# Designing a minibinder against a DUF433 domain-containing protein

The target was a DUF433 domain-containing protein from unclassified Chloroflexota.

Target sequence: MAVLDMVPKRRHSYAMTATAPPPKARHRLSADVPEATDAHVRHTARVFYRGVVSDAVTAALDTFHWIIEARLRGKRVIATDADTLPGAFEEPVIAGLEALGQERLWLVKRDHPWRRQLWIKGRNMTAGDLARTVAIEGWSAEEAAAQFDLPVEAVVEAQRYAEIARDLIAAEEAENRIVAQGYESQRAAVR

Starting binder sequence: MKFMEVRKEILKALEENDVEVLEFRYDGEYAMVDARDKNGEEHLFIFPFEEAEEYLEELREFLRR

A model of the two together, with the target as the first chain:
């Protein structure tokens, strides 16, 4: 028996409700780093964090996490002397993130109220939507390309992005499951 | 093959009625379509995938209102 919800209420910010974090659990990180890196961290801690190295490390990693999230959403991170753009700017080369730049031929950024991931160029689907459908159907990249009338390169690019952006995509899919569960509960109640 | 046929029919029905498709999603059981109608109102259409013809009939009737 088919059930169609044709007029859902406008989405509200489901994932934006924050709870207070629990009292902090501290975790120990250990790493061997180059001498220059050790010197930079200790200098940063001395100048800006009252000599507390763990505070300098936390701030640096939180900032880098912010940069990674911006890049996954298709944003650029730049340095500029200008108060406004356009103007001269510098963009850092970030080792380990080159794959995102190399894979942008078929993925584009869109403004969307609750989708932060990249979209397939010319399609009404995110890279995550494509990768999930391909996995469900059990298609090779070549089969998927034929099915969607896309270059194989676009399918491969989307699948690689979905691996790199797994946590972002999973968060957005969890929101979708909440909506689907509400729909199924309404169907069950009407029975 | 069957997936793309169902997807094509859903998208065609929406476009014929001036509904802008924002995202087509498929989870193996449901198709879920975020859409904006000509009045700017946003909708979420949810289709159990296996009975697509019945859902297309319900969709078209809804859009005539």

Every structure and binding effect described here was predicted by computer, not measured.

## The binder's helices and sheet

The first design made the substitution R7M in helix 1, where the binder's Arg7 grazed target Met125 and Phe148. Predicted binding worsened sharply, and the starting sequence remained the working design. The variant could not be placed reliably on the target, suggesting that arginine's charge or hydrogen bonding mattered more than its faint contacts implied.

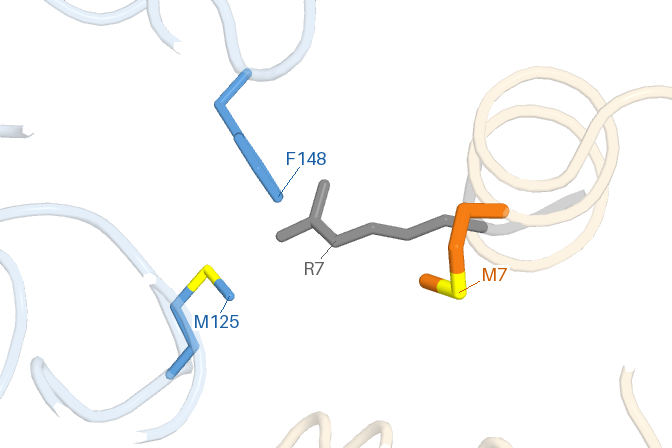
R7M is shown near target Met125 and Phe148, with the old side chain gray, the new one orange and target residues blue. In every panel, a dashed line is a polar contact in that particular model; only those that persist from model to model count as bonds in the text.

D34F, in strand 2, replaced an aspartate that formed a salt bridge with target Arg11. The binder bearing it was predicted to engage the target far less tightly than the working design. No trustworthy complex emerged, plausibly because a bulky, uncharged ring could not replace the charge pair.

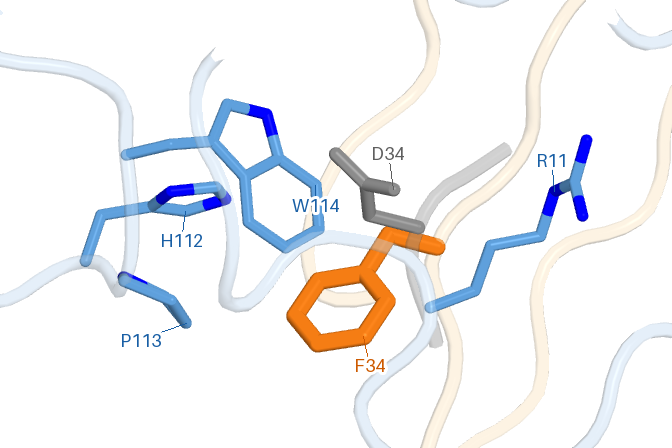
D34F is shown with target Arg11, His112, Pro113 and Trp114.

Y55L and E58F came together in helix 2, where Tyr55 lay against target Ala2 and Val3, and Glu58 against target Leu4. Versus the working design, this variant was predicted to be the weaker binder. Its placement was uncertain, and either substitution might have spoiled the fit against the target's N-terminus.

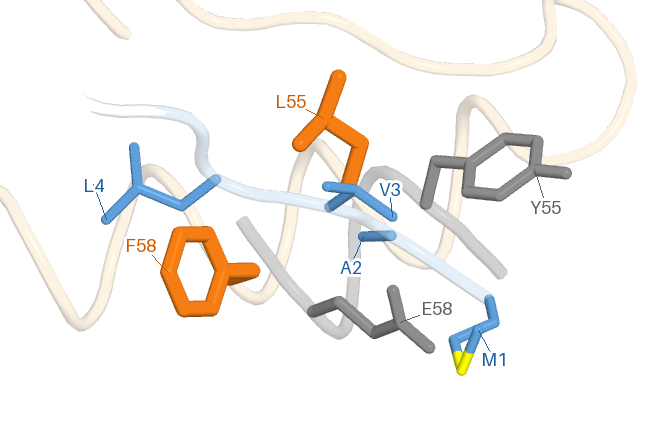
Y55L and E58F are shown with target Met1 through Leu4.

E23Y and F24Y altered strand 1. The binder's Glu23 had contacted target Arg115, Trp119 and the like-charged Asp129, forming a salt bridge with the arginine, while Phe24 shared a backbone hydrogen bond with target Asn124. Carrying both tyrosines, the binder formed a much weaker computed interaction than the working design. Losing the salt bridge may have contributed, but there was no dependable structure, and the two effects could not be separated.

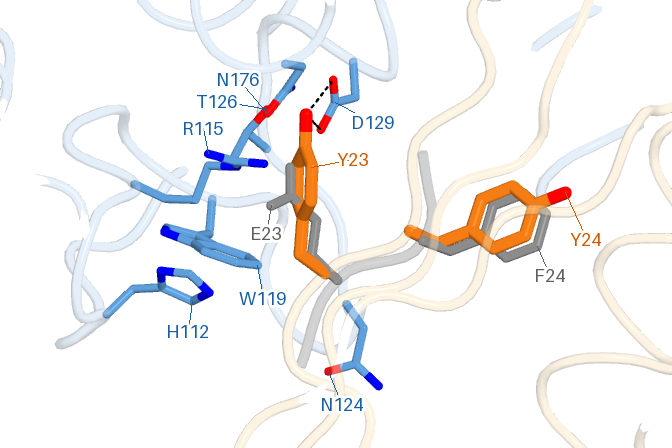
E23Y and F24Y are shown among target residues including Arg115, Trp119, Asn124 and Asp129.

L59Y changed a helix 2 leucine that only brushed target Leu4 and Met6. The modelled association was disfavored relative to the working design. Tyr59 found no lasting partner on the target, and the backbone of binder Tyr26 lost its hydrogen bond to target Arg132, so the larger ring may have shifted the binder's seating.

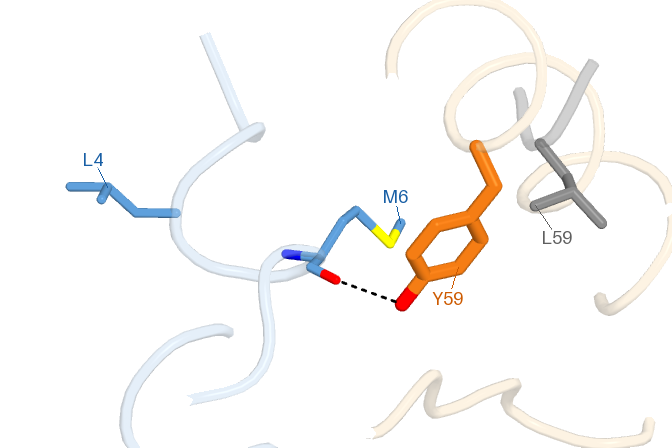
L59Y is shown with target Leu4 and Met6.

V21S replaced a strand 1 valine that rested against target Asn124 and hydrogen-bonded to it through the binder's backbone. Relative to the working design, it made for a better predicted binder and was carried forward. Ser21 hydrogen-bonded to the same asparagine, whose amide probably suited a small hydroxyl better than a hydrocarbon branch. Elsewhere, binder Glu58 gained contact with target Ala2 and a hydrogen bond to the backbone of target Val3.

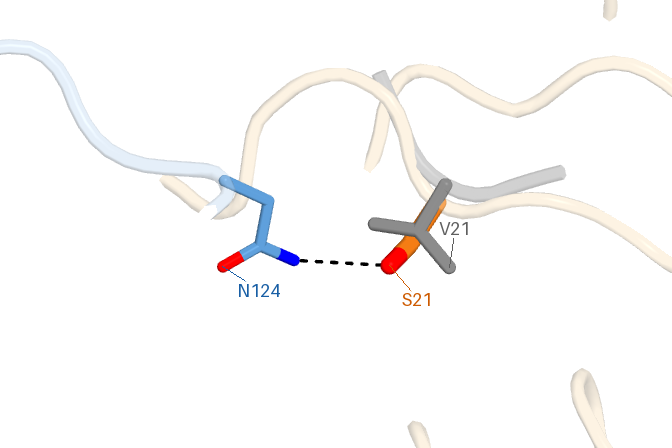
V21S is shown beside target Asn124.

## Hydrophobic and aromatic side chains

L44N, in strand 3, replaced a leucine that now leaned on target Met6. Computed binding worsened greatly against the new working design. The complex could not be modelled with confidence, but a polar amide was probably a poor match for methionine's nonpolar side chain.

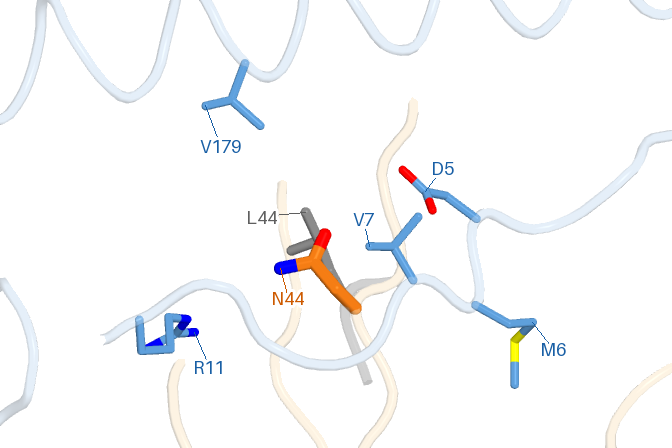
L44N is shown with target Asp5, Met6, Val7, Arg11 and Val179.

The next design combined F3Q and Y55H. Phe3, in helix 1, had nestled against target Thr133, Glu137 and Phe148, while Tyr55, in helix 2, touched target Met1 and Ala2 and hydrogen-bonded to target Tyr183. This binder was expected to engage the target less tightly than the working design. Gln3 only skimmed target Thr133, Trp139 and Phe148, and His55 made no stable contact. Despite new hydrogen bonds elsewhere, binder Arg7 lost its hydrogen bond to target Asn124, and binder Glu51 its salt bridge to target Arg187. Giving up either large ring could have loosened the interface.

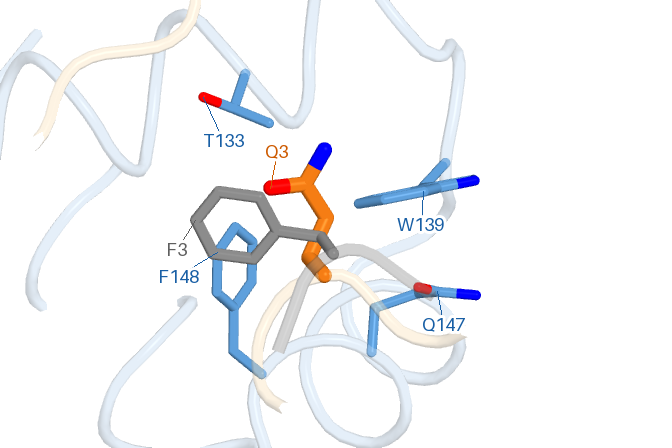
F3Q is shown with target Thr133, Trp139, Gln147 and Phe148, with the old binder laid onto the new pose.

F3Y alone added a hydroxyl to the ring facing target Thr133, Glu137 and Phe148. The variant was predicted to be the stronger binder and became the working design, retaining V21S. Tyr3 kept those contacts and also reached target Trp139, while binder Arg7 settled against target Met125. Tyrosine probably preserved the aromatic packing while extending it across a partly polar patch.

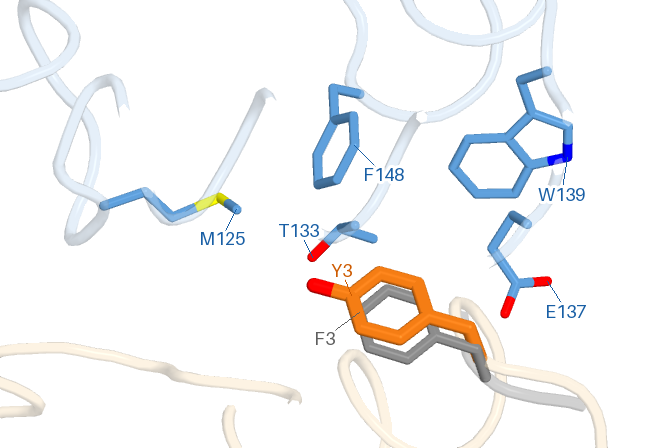
F3Y is shown with target Met125, Thr133, Glu137, Trp139 and Phe148.

F47Y made the same chemical change in strand 3, where Phe47 by then had no persistent target contact. The resulting interaction was computed to be weaker than that of the working design. Tyr47 found no partner either, and binder Leu44, Phe45 and Pro48 lost contact with target Met6, Val3 and Tyr183, respectively. The hydroxyl may have acted indirectly by displacing the strand.

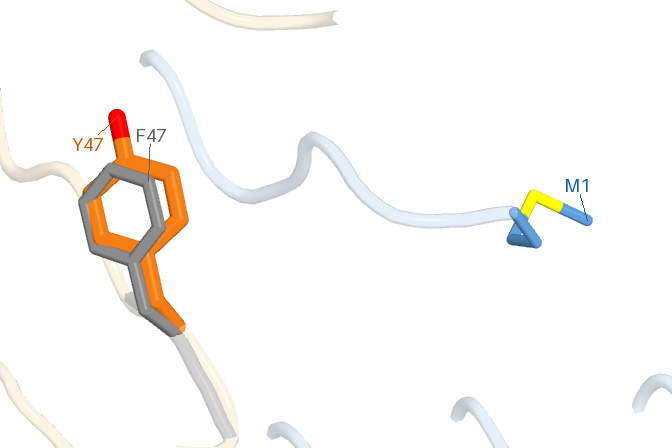
F47Y is shown with target Met1.

F24S removed the ring from the strand 1 residue whose backbone paired with that of target Asn124. The predicted association was disfavored relative to the working design. The backbone bond survived, but binder Tyr3 and Arg7 drew away from target Phe148 and Met125, respectively, and binder Arg25 traded a hydrogen bond to target Asn176 for contact with target Asp129. Phenylalanine may therefore have supported the binder's own structure, holding helix 1 in position.

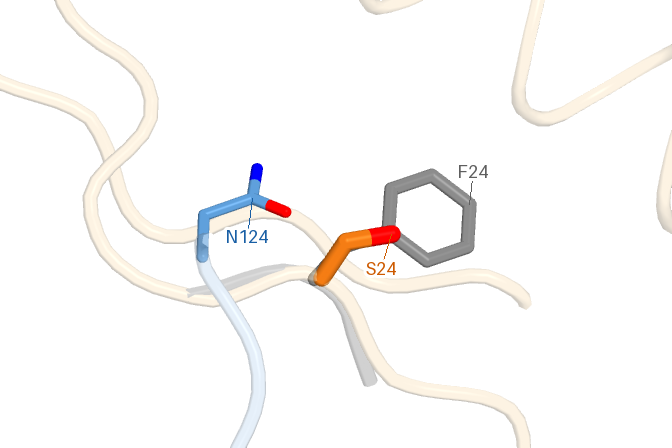
F24S is shown beside target Asn124.

I46M changed a strand 3 isoleucine that touched target Tyr183 and shared a backbone hydrogen bond with target Ala2. Predicted binding roughly held, and the substitution was not kept. Met46 contacted target Ala180 as well as Tyr183 but lost the backbone bond. Gains and losses here and elsewhere apparently balanced.

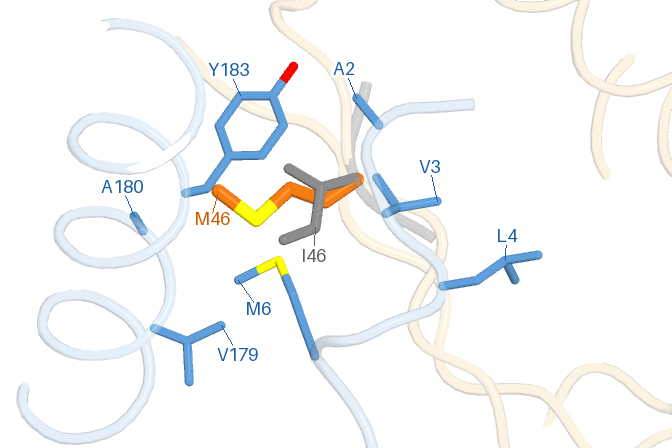
I46M is shown among target residues including Ala2, Val179, Ala180 and Tyr183.

## Charged positions and the neighboring strands

R7E reversed the charge of the helix 1 arginine, which now hydrogen-bonded to target Asn124 and lay along target Met125 and Phe148. This binder was predicted to engage the target far less tightly than the working design. Glu7 formed a salt bridge with target Arg123, but the arginine's contacts vanished, as did those of binder Met4 with target Trp139 and Gln147 and of binder Tyr26 with target Ile136. Together with R7M, this suggested that arginine's long stem and positive tip helped seat the helix, and that a new salt bridge could not compensate.

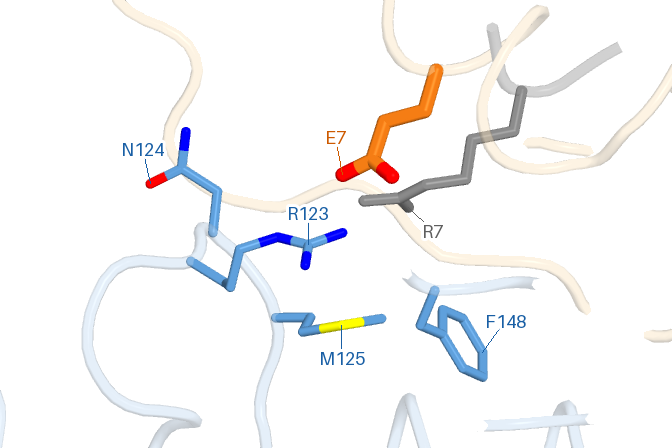
R7E is shown with target Arg123, Asn124, Met125 and Phe148.

R25M in strand 1 was paired with A31I in strand 2. Arg25 had touched and hydrogen-bonded to target Asn176 while sitting near the positive target residues Arg11 and Arg115. Ala31 had no regular target contact. The pair made a better predicted binder than the working design, and both were carried forward. Met25 lightly met target Arg115, Asp129 and Asn176, Ile31 still found no consistent partner, and binder Met32 gained contact with target Asn176. Relief of charge repulsion was one plausible cause and better internal packing another, but neither substitution was tried alone.

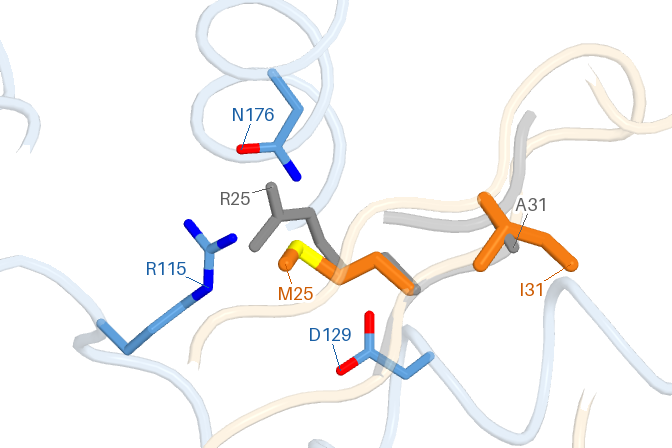
R25M and A31I are shown with target Arg115, Asp129 and Asn176.

K38A changed a loop lysine with no sustained target contact, and the accompanying P48T a strand 3 proline that just reached target Arg187. Versus the working design, the variant was modelled as about an equally good binder and was not adopted. Ala38 remained unengaged and Thr48 only grazed target Glu184 and Arg187. Although contacts shifted along the target's N-terminus, both positions seemed peripheral.

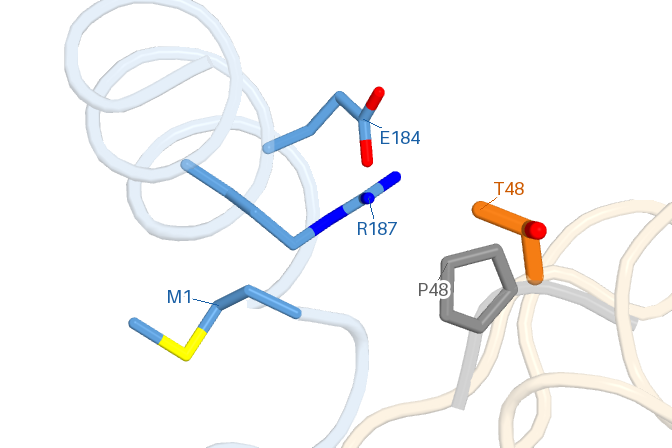
P48T is shown with target Met1, Glu184 and Arg187.

I46V shortened the strand 3 side chain resting on target Tyr183. The computed interaction approximately matched that of the working design, which kept its isoleucine. Val46 retained the contact, suggesting, as methionine had, that nonpolar side chains of several shapes could meet this ring.

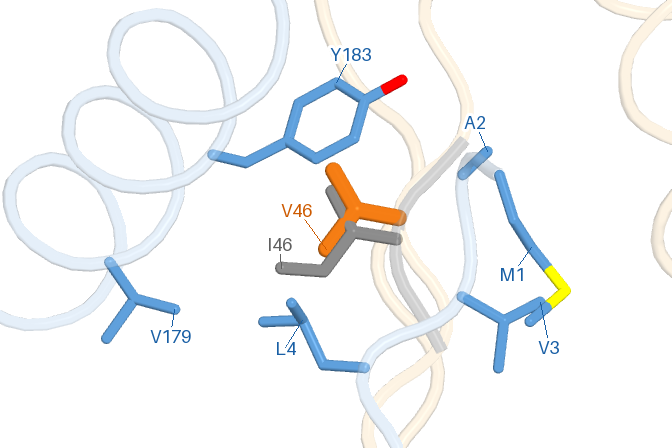
I46V is shown with target Met1 through Leu4, Val179 and Tyr183.

S21V and E23I were combined in strand 1. Ser21 had hydrogen-bonded to target Asn124, while Glu23 had formed its salt bridge with target Arg115 and touched target Trp119 and Asp129. The modelled association was disfavored relative to the working design. Val21 bonded to the asparagine through the binder's backbone, and Ile23 contacted target His112, Arg115 and Trp119 without a charge pair. Binder Tyr3 lost contact with target Phe148, and binder Arg7 and Glu51 lost their polar links to target Asn124 and Arg187. Nonpolar contact apparently could not replace the polar interactions, though either substitution might have been responsible.

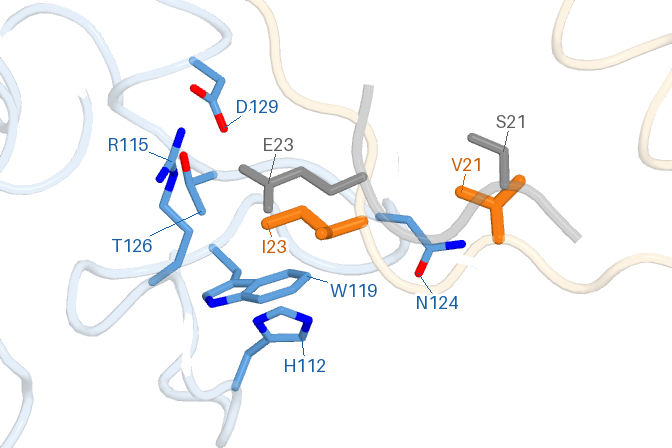
E23I and S21V are shown among target residues including His112, Arg115, Trp119 and Asn124.

## The whole interface

The best design carried F3Y, V21S, R25M and A31I. It had a confidently modelled interface and was predicted to bind far better than the starting binder.

Final binder sequence: MKYMEVRKEILKALEENDVESLEFMYDGEYIMVDARDKNGEEHLFIFPFEEAEEYLEELREFLRR

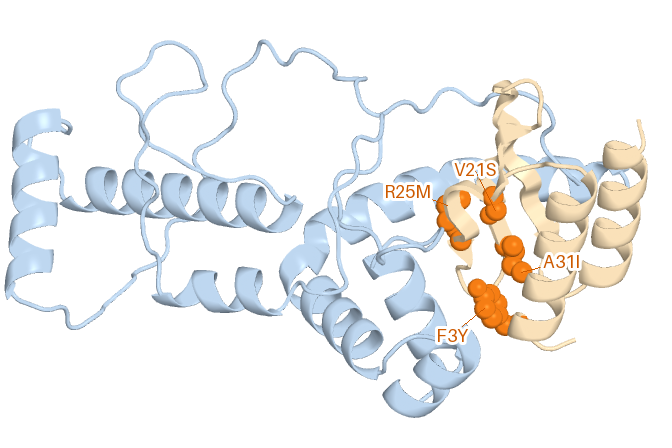
The final complex is shown with the target pale blue, the binder pale orange and the substituted side chains as orange spheres.

In helix 1, the predictions favored an aromatic ring at position 3, preferably tyrosine, against target Thr133, Glu137 and Phe148, with binder Met4 alongside. Target Asn124 was best served by hydrogen bonds from binder Arg7, Ser21 and the Phe24 backbone. The favored designs also kept acidic residues at binder positions 23 and 34, near target arginines, and leucine at 44. Binder Tyr55 lay by the target's N-terminus, and binder Glu51 paired with target Arg187. Neutral Met25 was preferred in combination with Ile31, while position 46 accepted isoleucine, methionine or valine against target Tyr183.

The predictions argued against replacing the binder's Arg7, making position 44 polar, putting a ring at 34, stripping the ring from 24, or introducing tyrosine at 47 or 59, where even side chains with little target contact appeared to shape the fit.